The starting design was an antibody Fv modelled against an endonuclease from Verrucomicrobiales, whose sequence here may be just one domain of the protein. It sat across a target helix and reached onto the neighbouring loops and strands.

Target sequence: MLTPTDIAEYGERHVEKWLIEHGYRCYHHKQLHGSKDLEARSDENNLLIHVSASLEPRHAPDLTQTDHDSVCARAMMLGFDPWMAQVQVDRHGDLFGEIEWKKLK

Starting design: VH: QVQLVQSGGGVVQPRRSLRLSCAASGFTFSSYVMHWVRQAPGKGLEWVAVITPEGDYKYYADSVKGRFTVSRDNSKNTLYLQMNSLRAEDTSVYYCARARFELFEGGRPDMYFDTWGQGTLVTVSS VL: QPVLTQPPSASGSPGQRVTISCSGSSSKFGRSFINWYQQLPGTAPKLLIYSNNKRPSGVPDRFSGSKSGTSASLAISGLQSEDEAVYYCAAYVYSGRINYVFGGGTKLTVL

Predicted starting complex, target first:
């Protein structure tokens, strides 16, 4: 049985793989305690991504207003584009369906 | 000027090997996803392979999987296609292509090839 | 197994408008963007339209693209003799990995 921590970690790994497949380099801050955000850098743009993950068939939750504002504020300070990636995984941690990308404002 | 210049084609017997090269200039090669696409004589385009900027991920069309290997040398700005166990149906013009990517609000990406090499003919004939 | 189907040929007279269709075999194409490539005789393909309806710099506005559901269309207005080429639709498909699908191509003849 996957724990909530397991689901979040699988979701982050799927998003990181996706970003690398699409030409980004991911900066992984394992030392940034409590952060769920990924930095993705390319020649054309830089993204700050909040990963939201769930066990299928549940839809990955939208950000709370507090988390939304926090991601957007950090993105503004970095000069990055803020995004949310919503990910469903199955009971084995494999990607279920497609990652849903939402630009944050 | 963004440019892809190909080399390494030719006539080769079945079951033999050949390596194609694609030399890049005018852009930061190491930052781009690169593809191979082929076209048999008188036929349409067929996607062949993709490689990520650092080579972390490589994917192939089923028709070439296990026989072809895509690679890159970022210090030489060069993309390669190693083609082993060649068959008559591999006879094609092979194109390298630079991919661009857009991520659209509402969650769907697009990937498209904004720059193509001139093509290299490979003929597999006994 | 997803397939993009195009008519094998199309024709038009100079100054006319021609459309080339592209039909997806899977409902997954309803969520994909369609790209179009032009291949002039003896040359490499060239990007003509991306993301359904966007033109790269240098492509005249007489070329336009549209998509509805799993079907897409390339329209060429003010047809010119140099438009005689093969036109391919294509779609990026992600299903746990990168995949890319081309249609079979439509040979356009300018009469």

Every structure and binding effect described here was predicted by computation, and none was measured. Residues are numbered sequentially along each chain.

The centre of the site was the helical stretch from target K17 to H22. Target E21 was surrounded by heavy-chain T52, Y57 and Y59 from CDR-H2 and light-chain Y94 and I98 from CDR-L3. In CDR-H3, heavy-chain F101, L103 and P109 covered an aromatic patch around target W18. To one side, heavy-chain S31, Y32 and R100 met an acidic target loop at D43 and E44. Each round mutated the template, meaning the best design so far.

Round 1 made light-chain Y94->F + I98->V. The tyrosine had lain against target W18, E21 and H22 and hydrogen-bonded to E21, which the isoleucine also touched. The predicted effect on binding was a large reduction. No reliable pose emerged, so the new contacts were unknown. Loss of the tyrosine hydroxyl was a plausible cause, but the smaller valine may also have contributed.

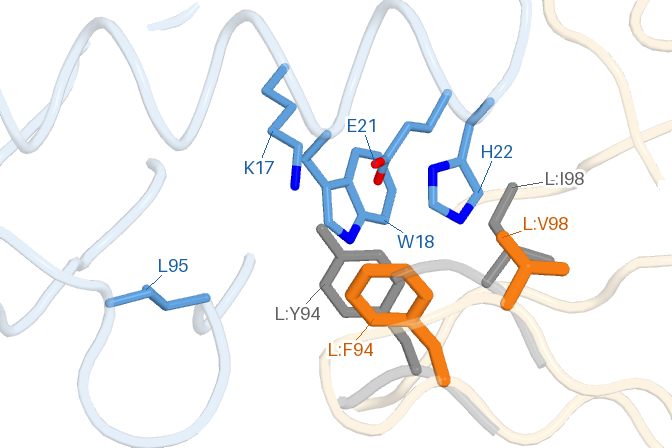
Light-chain Y94->F + I98->V beside target K17, W18, E21 and H22, with old side chains in gray, new ones in orange and target residues in blue. Each close-up shows one of several predicted models, with close polar atoms joined by dashes; the description keeps to bonds found in a majority of the models.

Round 2 tried heavy-chain Y59->R, replacing a ring that rested on target E21 and hydrogen-bonded to both K17 and E21. The mutation was predicted to disfavor binding strongly. Arginine found no lasting contact, and heavy-chain D56 and Y57 lost touch with target I20. Heavy-chain Y57 also left target K17, though it gained a hydrogen bond to E21. A positive charge near a glutamate looks attractive, but the flat ring was probably needed to seat CDR-H2.

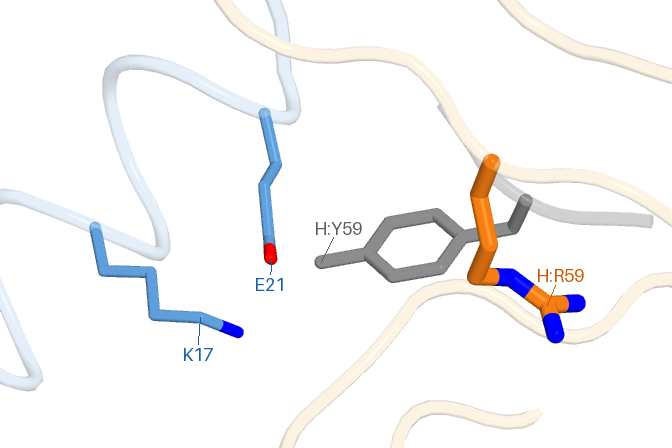
Heavy-chain Y59->R with target K17 and E21.

Round 3 made light-chain I98->Y, where isoleucine had leaned on target E21. With this change, predicted binding was comparable, and the template was kept. Tyrosine retained the contact and added a hydrogen bond to the E21 backbone, while heavy-chain P109 reached target H22. However, heavy-chain F101 lost target W18 and Y24, and light-chain G96 lost its backbone hydrogen bond to target K17. The gains and losses may have cancelled.

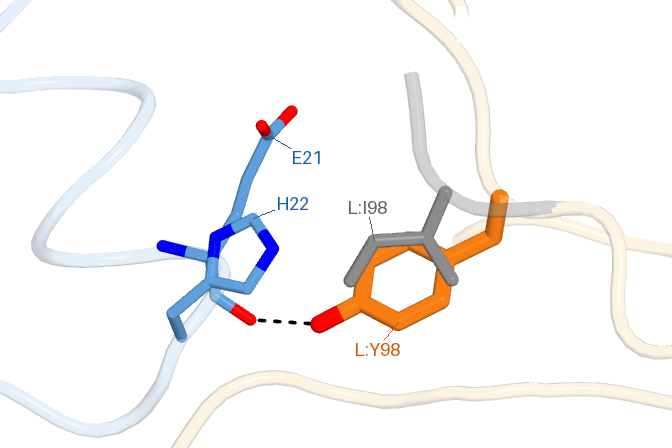
Light-chain I98->Y with target E21 and H22.

Round 4 made heavy-chain V33->I in CDR-H1, where valine had only grazed target E21, H22 and G23. The computed effect on binding was an improvement, and this design became the template. Isoleucine settled against target H22 and G23. Its extra carbon probably filled a small gap at the end of the helix while preserving valine's branched, nonpolar character.

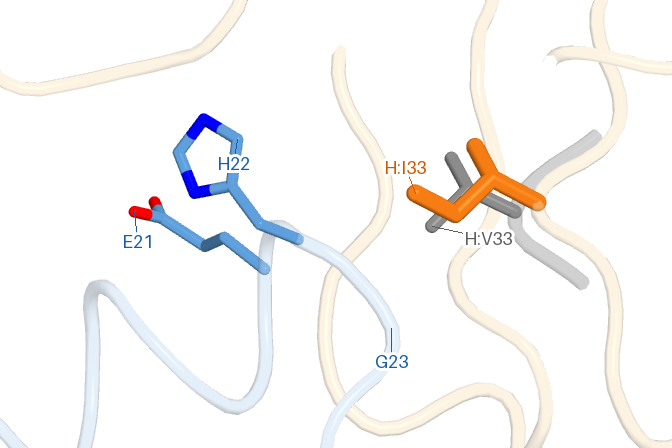
Heavy-chain V33->I with target E21, H22 and G23.

Round 5 tried heavy-chain F101->Y, at a ring nestled among target W18, H22 and Y24. This strongly disfavored binding in the prediction. The tyrosine touched and hydrogen-bonded to target Y24 but no longer lay against W18 or H22. Elsewhere, heavy-chain Y59 gained a hydrogen bond to target K17, and light-chain R31 a salt bridge to target E100. Accommodating the hydroxyl likely drew the ring out of a position worth more than those polar gains.

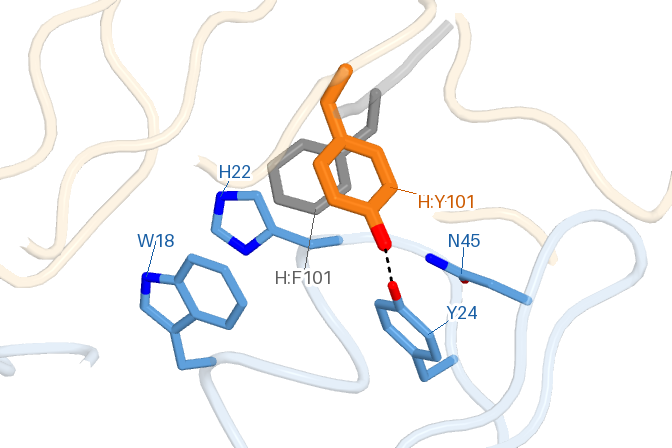
Heavy-chain F101->Y with target W18, H22, Y24 and N45.

Round 6 repeated heavy-chain Y59->R on the newer template, in which the tyrosine touched and hydrogen-bonded to target E21. Binding was again expected to be far poorer. Arginine had no steady partner, and heavy-chain D56 and Y57 lost the same contacts as before, although heavy-chain G107 regained a backbone hydrogen bond to target W101. The repeat supported the idea that this tyrosine held its loop against the helix.

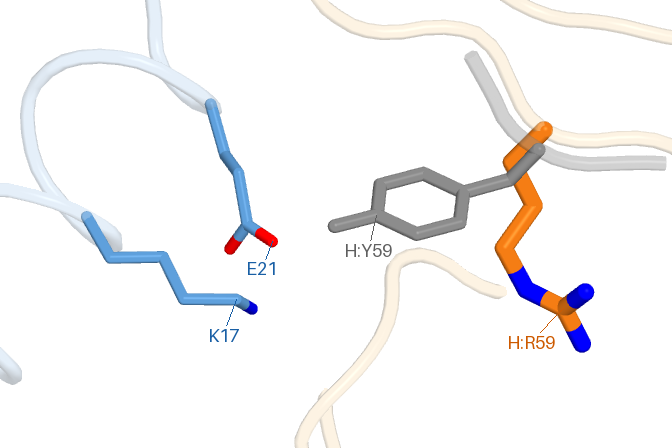
Heavy-chain Y59->R beside target K17 and E21.

Round 7 combined heavy-chain I33->K + F104->Y. The isoleucine had rested on target H22 and G23, while the CDR-H3 phenylalanine only brushed target W83. Against the template, the result was a large drop in predicted binding. Lysine kept target H22 and hydrogen-bonded to the E21 backbone but lost G23, and the tyrosine stayed marginal. Heavy-chain S31 lost its hydrogen bond to target D43 and heavy-chain E105 left target K103, while heavy-chain Y59 gained a bond to target K17. Placing a charge in a snug site was the likelier problem, though neither mutation was tested alone.

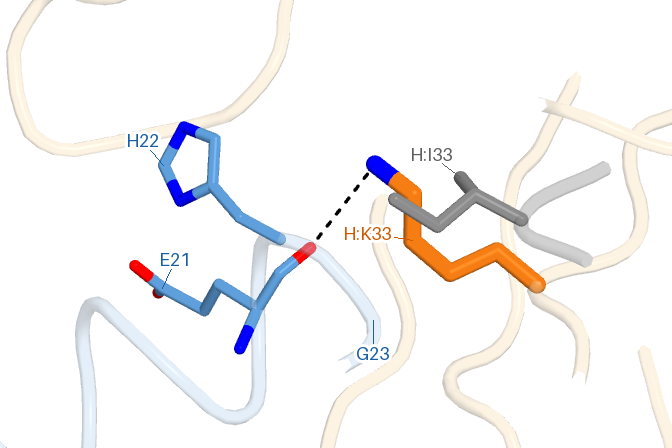
Heavy-chain I33->K with target E21, H22 and G23.

Round 8 made heavy-chain E102->L + light-chain S95->N, at CDR-H3 and CDR-L3 positions with no persistent target contact. The pair was predicted to disfavor binding. Neither new residue engaged the target either, so the contacts did not explain the result.

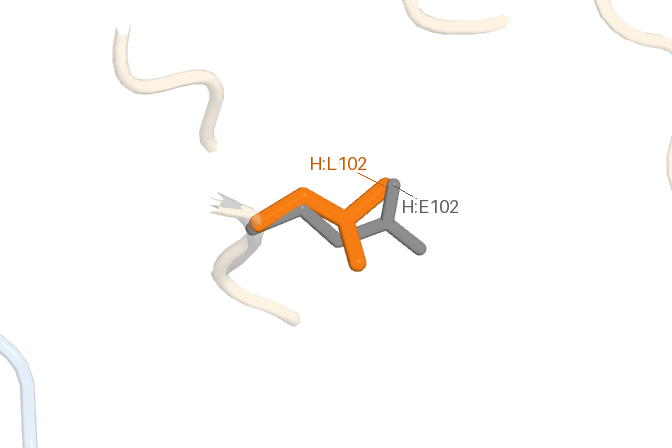
Heavy-chain E102->L, with no target residue near enough to be drawn.

Round 9 tried light-chain Y94->G, at the tyrosine that contacted target W18, E21 and H22 and hydrogen-bonded to E21. With glycine there, binding was expected to be much poorer. Only a glancing contact with target E98 was seen, and light-chain G96 lost its backbone bond to target K17. Removing the side chain probably left a hollow over the helix and loosened the loop.

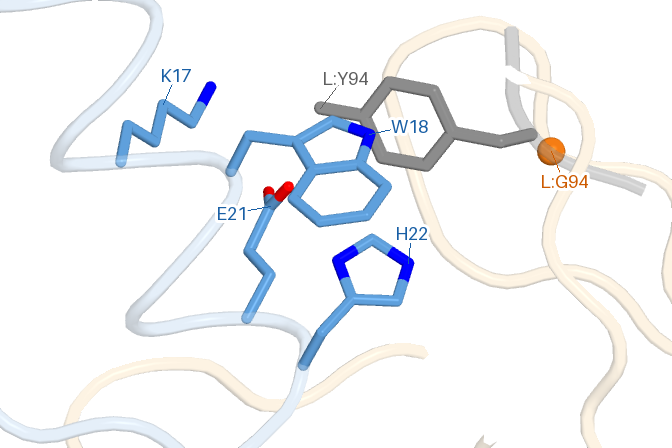
Light-chain Y94->G with target K17, W18, E21 and H22.

Round 10 made heavy-chain R100->H, at the CDR-H3 arginine that formed a salt bridge with target E44. The modelled effect on binding was neutral, and the template stood. Histidine scarcely reached target E44, heavy-chain S31 eased away from target D43, and heavy-chain I33 lost target G23. The salt bridge apparently contributed little, as is common when water can solvate both charges.

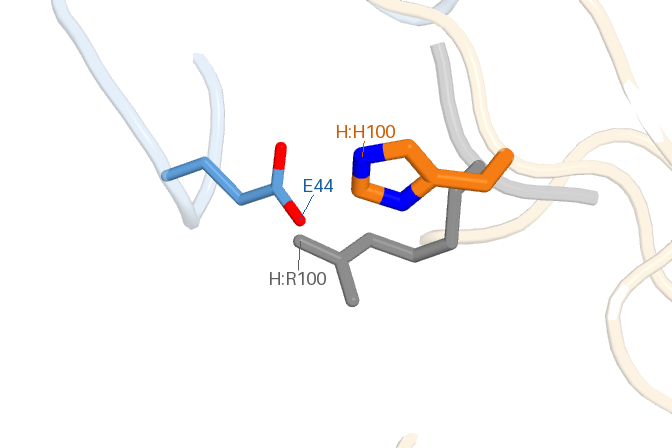
Heavy-chain R100->H with target E44.

Round 11 tried light-chain Y94->W, again replacing the ring that lay on target W18, E21 and H22 and hydrogen-bonded to E21. This disfavored predicted binding, though less severely than glycine. Tryptophan kept target W18, H22 and a hydrogen bond to E21, and it also reached L95 and E98. Yet it no longer lay closely against E21, and light-chain G96 lost its bond to target K17. The larger ring likely fitted the helix less well despite touching more of the target.

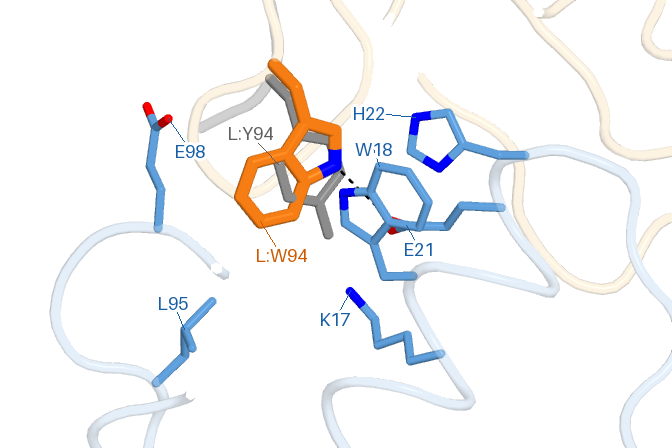
Light-chain Y94->W with target K17, W18, E21, H22, L95 and E98.

Round 12 made heavy-chain I33->Q, where isoleucine sat against target H22 and G23. Binding was predicted to be far poorer. Glutamine hydrogen-bonded to the backbone of target E21 but gave up the isoleucine's contacts. Together with the lysine variant, this suggested that a polar bond could not replace a close nonpolar fit here.

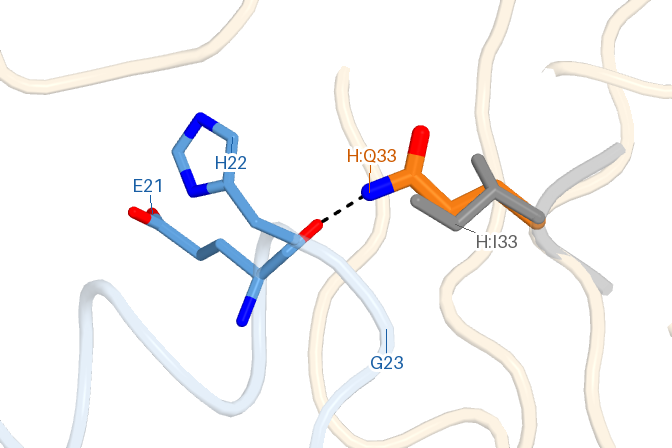
Heavy-chain I33->Q with target E21, H22 and G23.

Round 13 combined heavy-chain E105->D + G106->D in CDR-H3. The glutamate had lain against target K103, and the glycine had just skimmed target W101. The effect on predicted binding was an improvement, and both mutations entered the template. Heavy-chain D105 kept the contact with target K103 and added a salt bridge to it. Heavy-chain D106 still only skimmed target W101, and heavy-chain S31 sat less closely on target D43. The shorter acid may have placed its charge better, but the gain could not be assigned to either mutation alone.

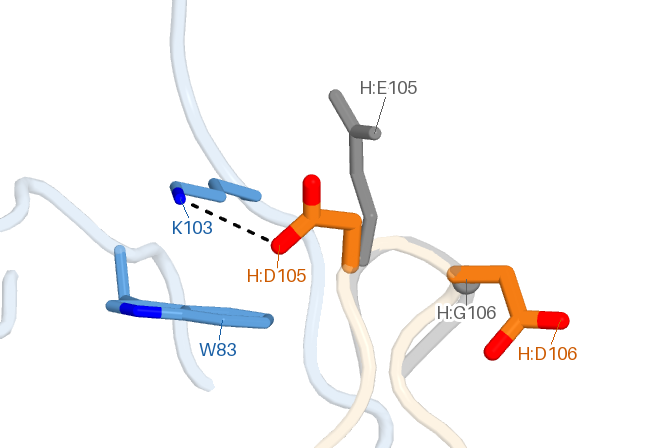
Heavy-chain E105->D + G106->D with target W83 and K103.

Round 14 tried heavy-chain D56->E, at a CDR-H2 residue touching target I20. The mutation had a neutral influence on computed binding and was not kept. Glutamate touched the same residue, so its extra length apparently found nothing new.

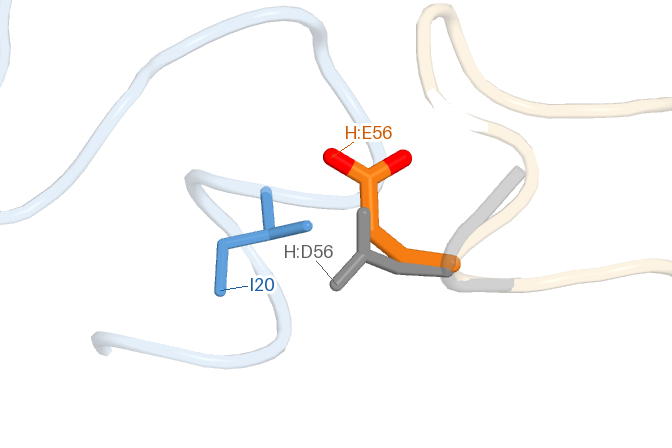
Heavy-chain D56->E with target I20.

The best design overall came from round 13 and carried heavy-chain V33->I + E105->D + G106->D, with the light chain unchanged. It was predicted to bind better than the starting design, and its interface was modelled with confidence.

Final design: VH: QVQLVQSGGGVVQPRRSLRLSCAASGFTFSSYIMHWVRQAPGKGLEWVAVITPEGDYKYYADSVKGRFTVSRDNSKNTLYLQMNSLRAEDTSVYYCARARFELFDDGRPDMYFDTWGQGTLVTVSS VL: QPVLTQPPSASGSPGQRVTISCSGSSSKFGRSFINWYQQLPGTAPKLLIYSNNKRPSGVPDRFSGSKSGTSASLAISGLQSEDEAVYYCAAYVYSGRINYVFGGGTKLTVL

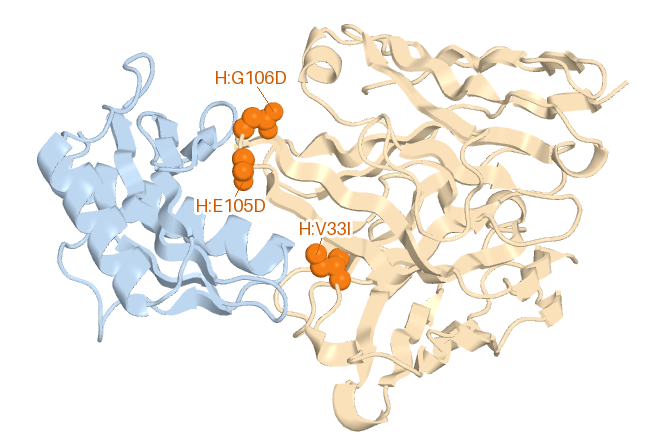
The whole final complex, with the target in pale blue, the binder in pale orange and the side chains that differ from the start as orange spheres.

Taken together, the predictions favored a close, largely aromatic fit around the target helix. That meant tyrosines at heavy-chain 59 and light-chain 94, each lying against and hydrogen-bonding to target E21. It also meant phenylalanine at heavy-chain 101, among target W18, H22 and Y24, and nonpolar isoleucine at heavy-chain 33, against target H22. Near the target strand, aspartates at heavy-chain 105 and 106 were favored as a pair, with the first bridging to target K103. Heavy-chain 56 and 100 and light-chain 98 each tolerated the one substitution tried there alone.

The predictions argued against long polar side chains at heavy-chain 33, arginine at heavy-chain 59, an added hydroxyl at heavy-chain 101, and removing or enlarging the ring at light-chain 94. They also disfavored the pairs light-chain Y94->F + I98->V and heavy-chain E102->L + light-chain S95->N. Around this helix, a new hydrogen bond did not improve predicted binding when it came at the cost of existing close packing.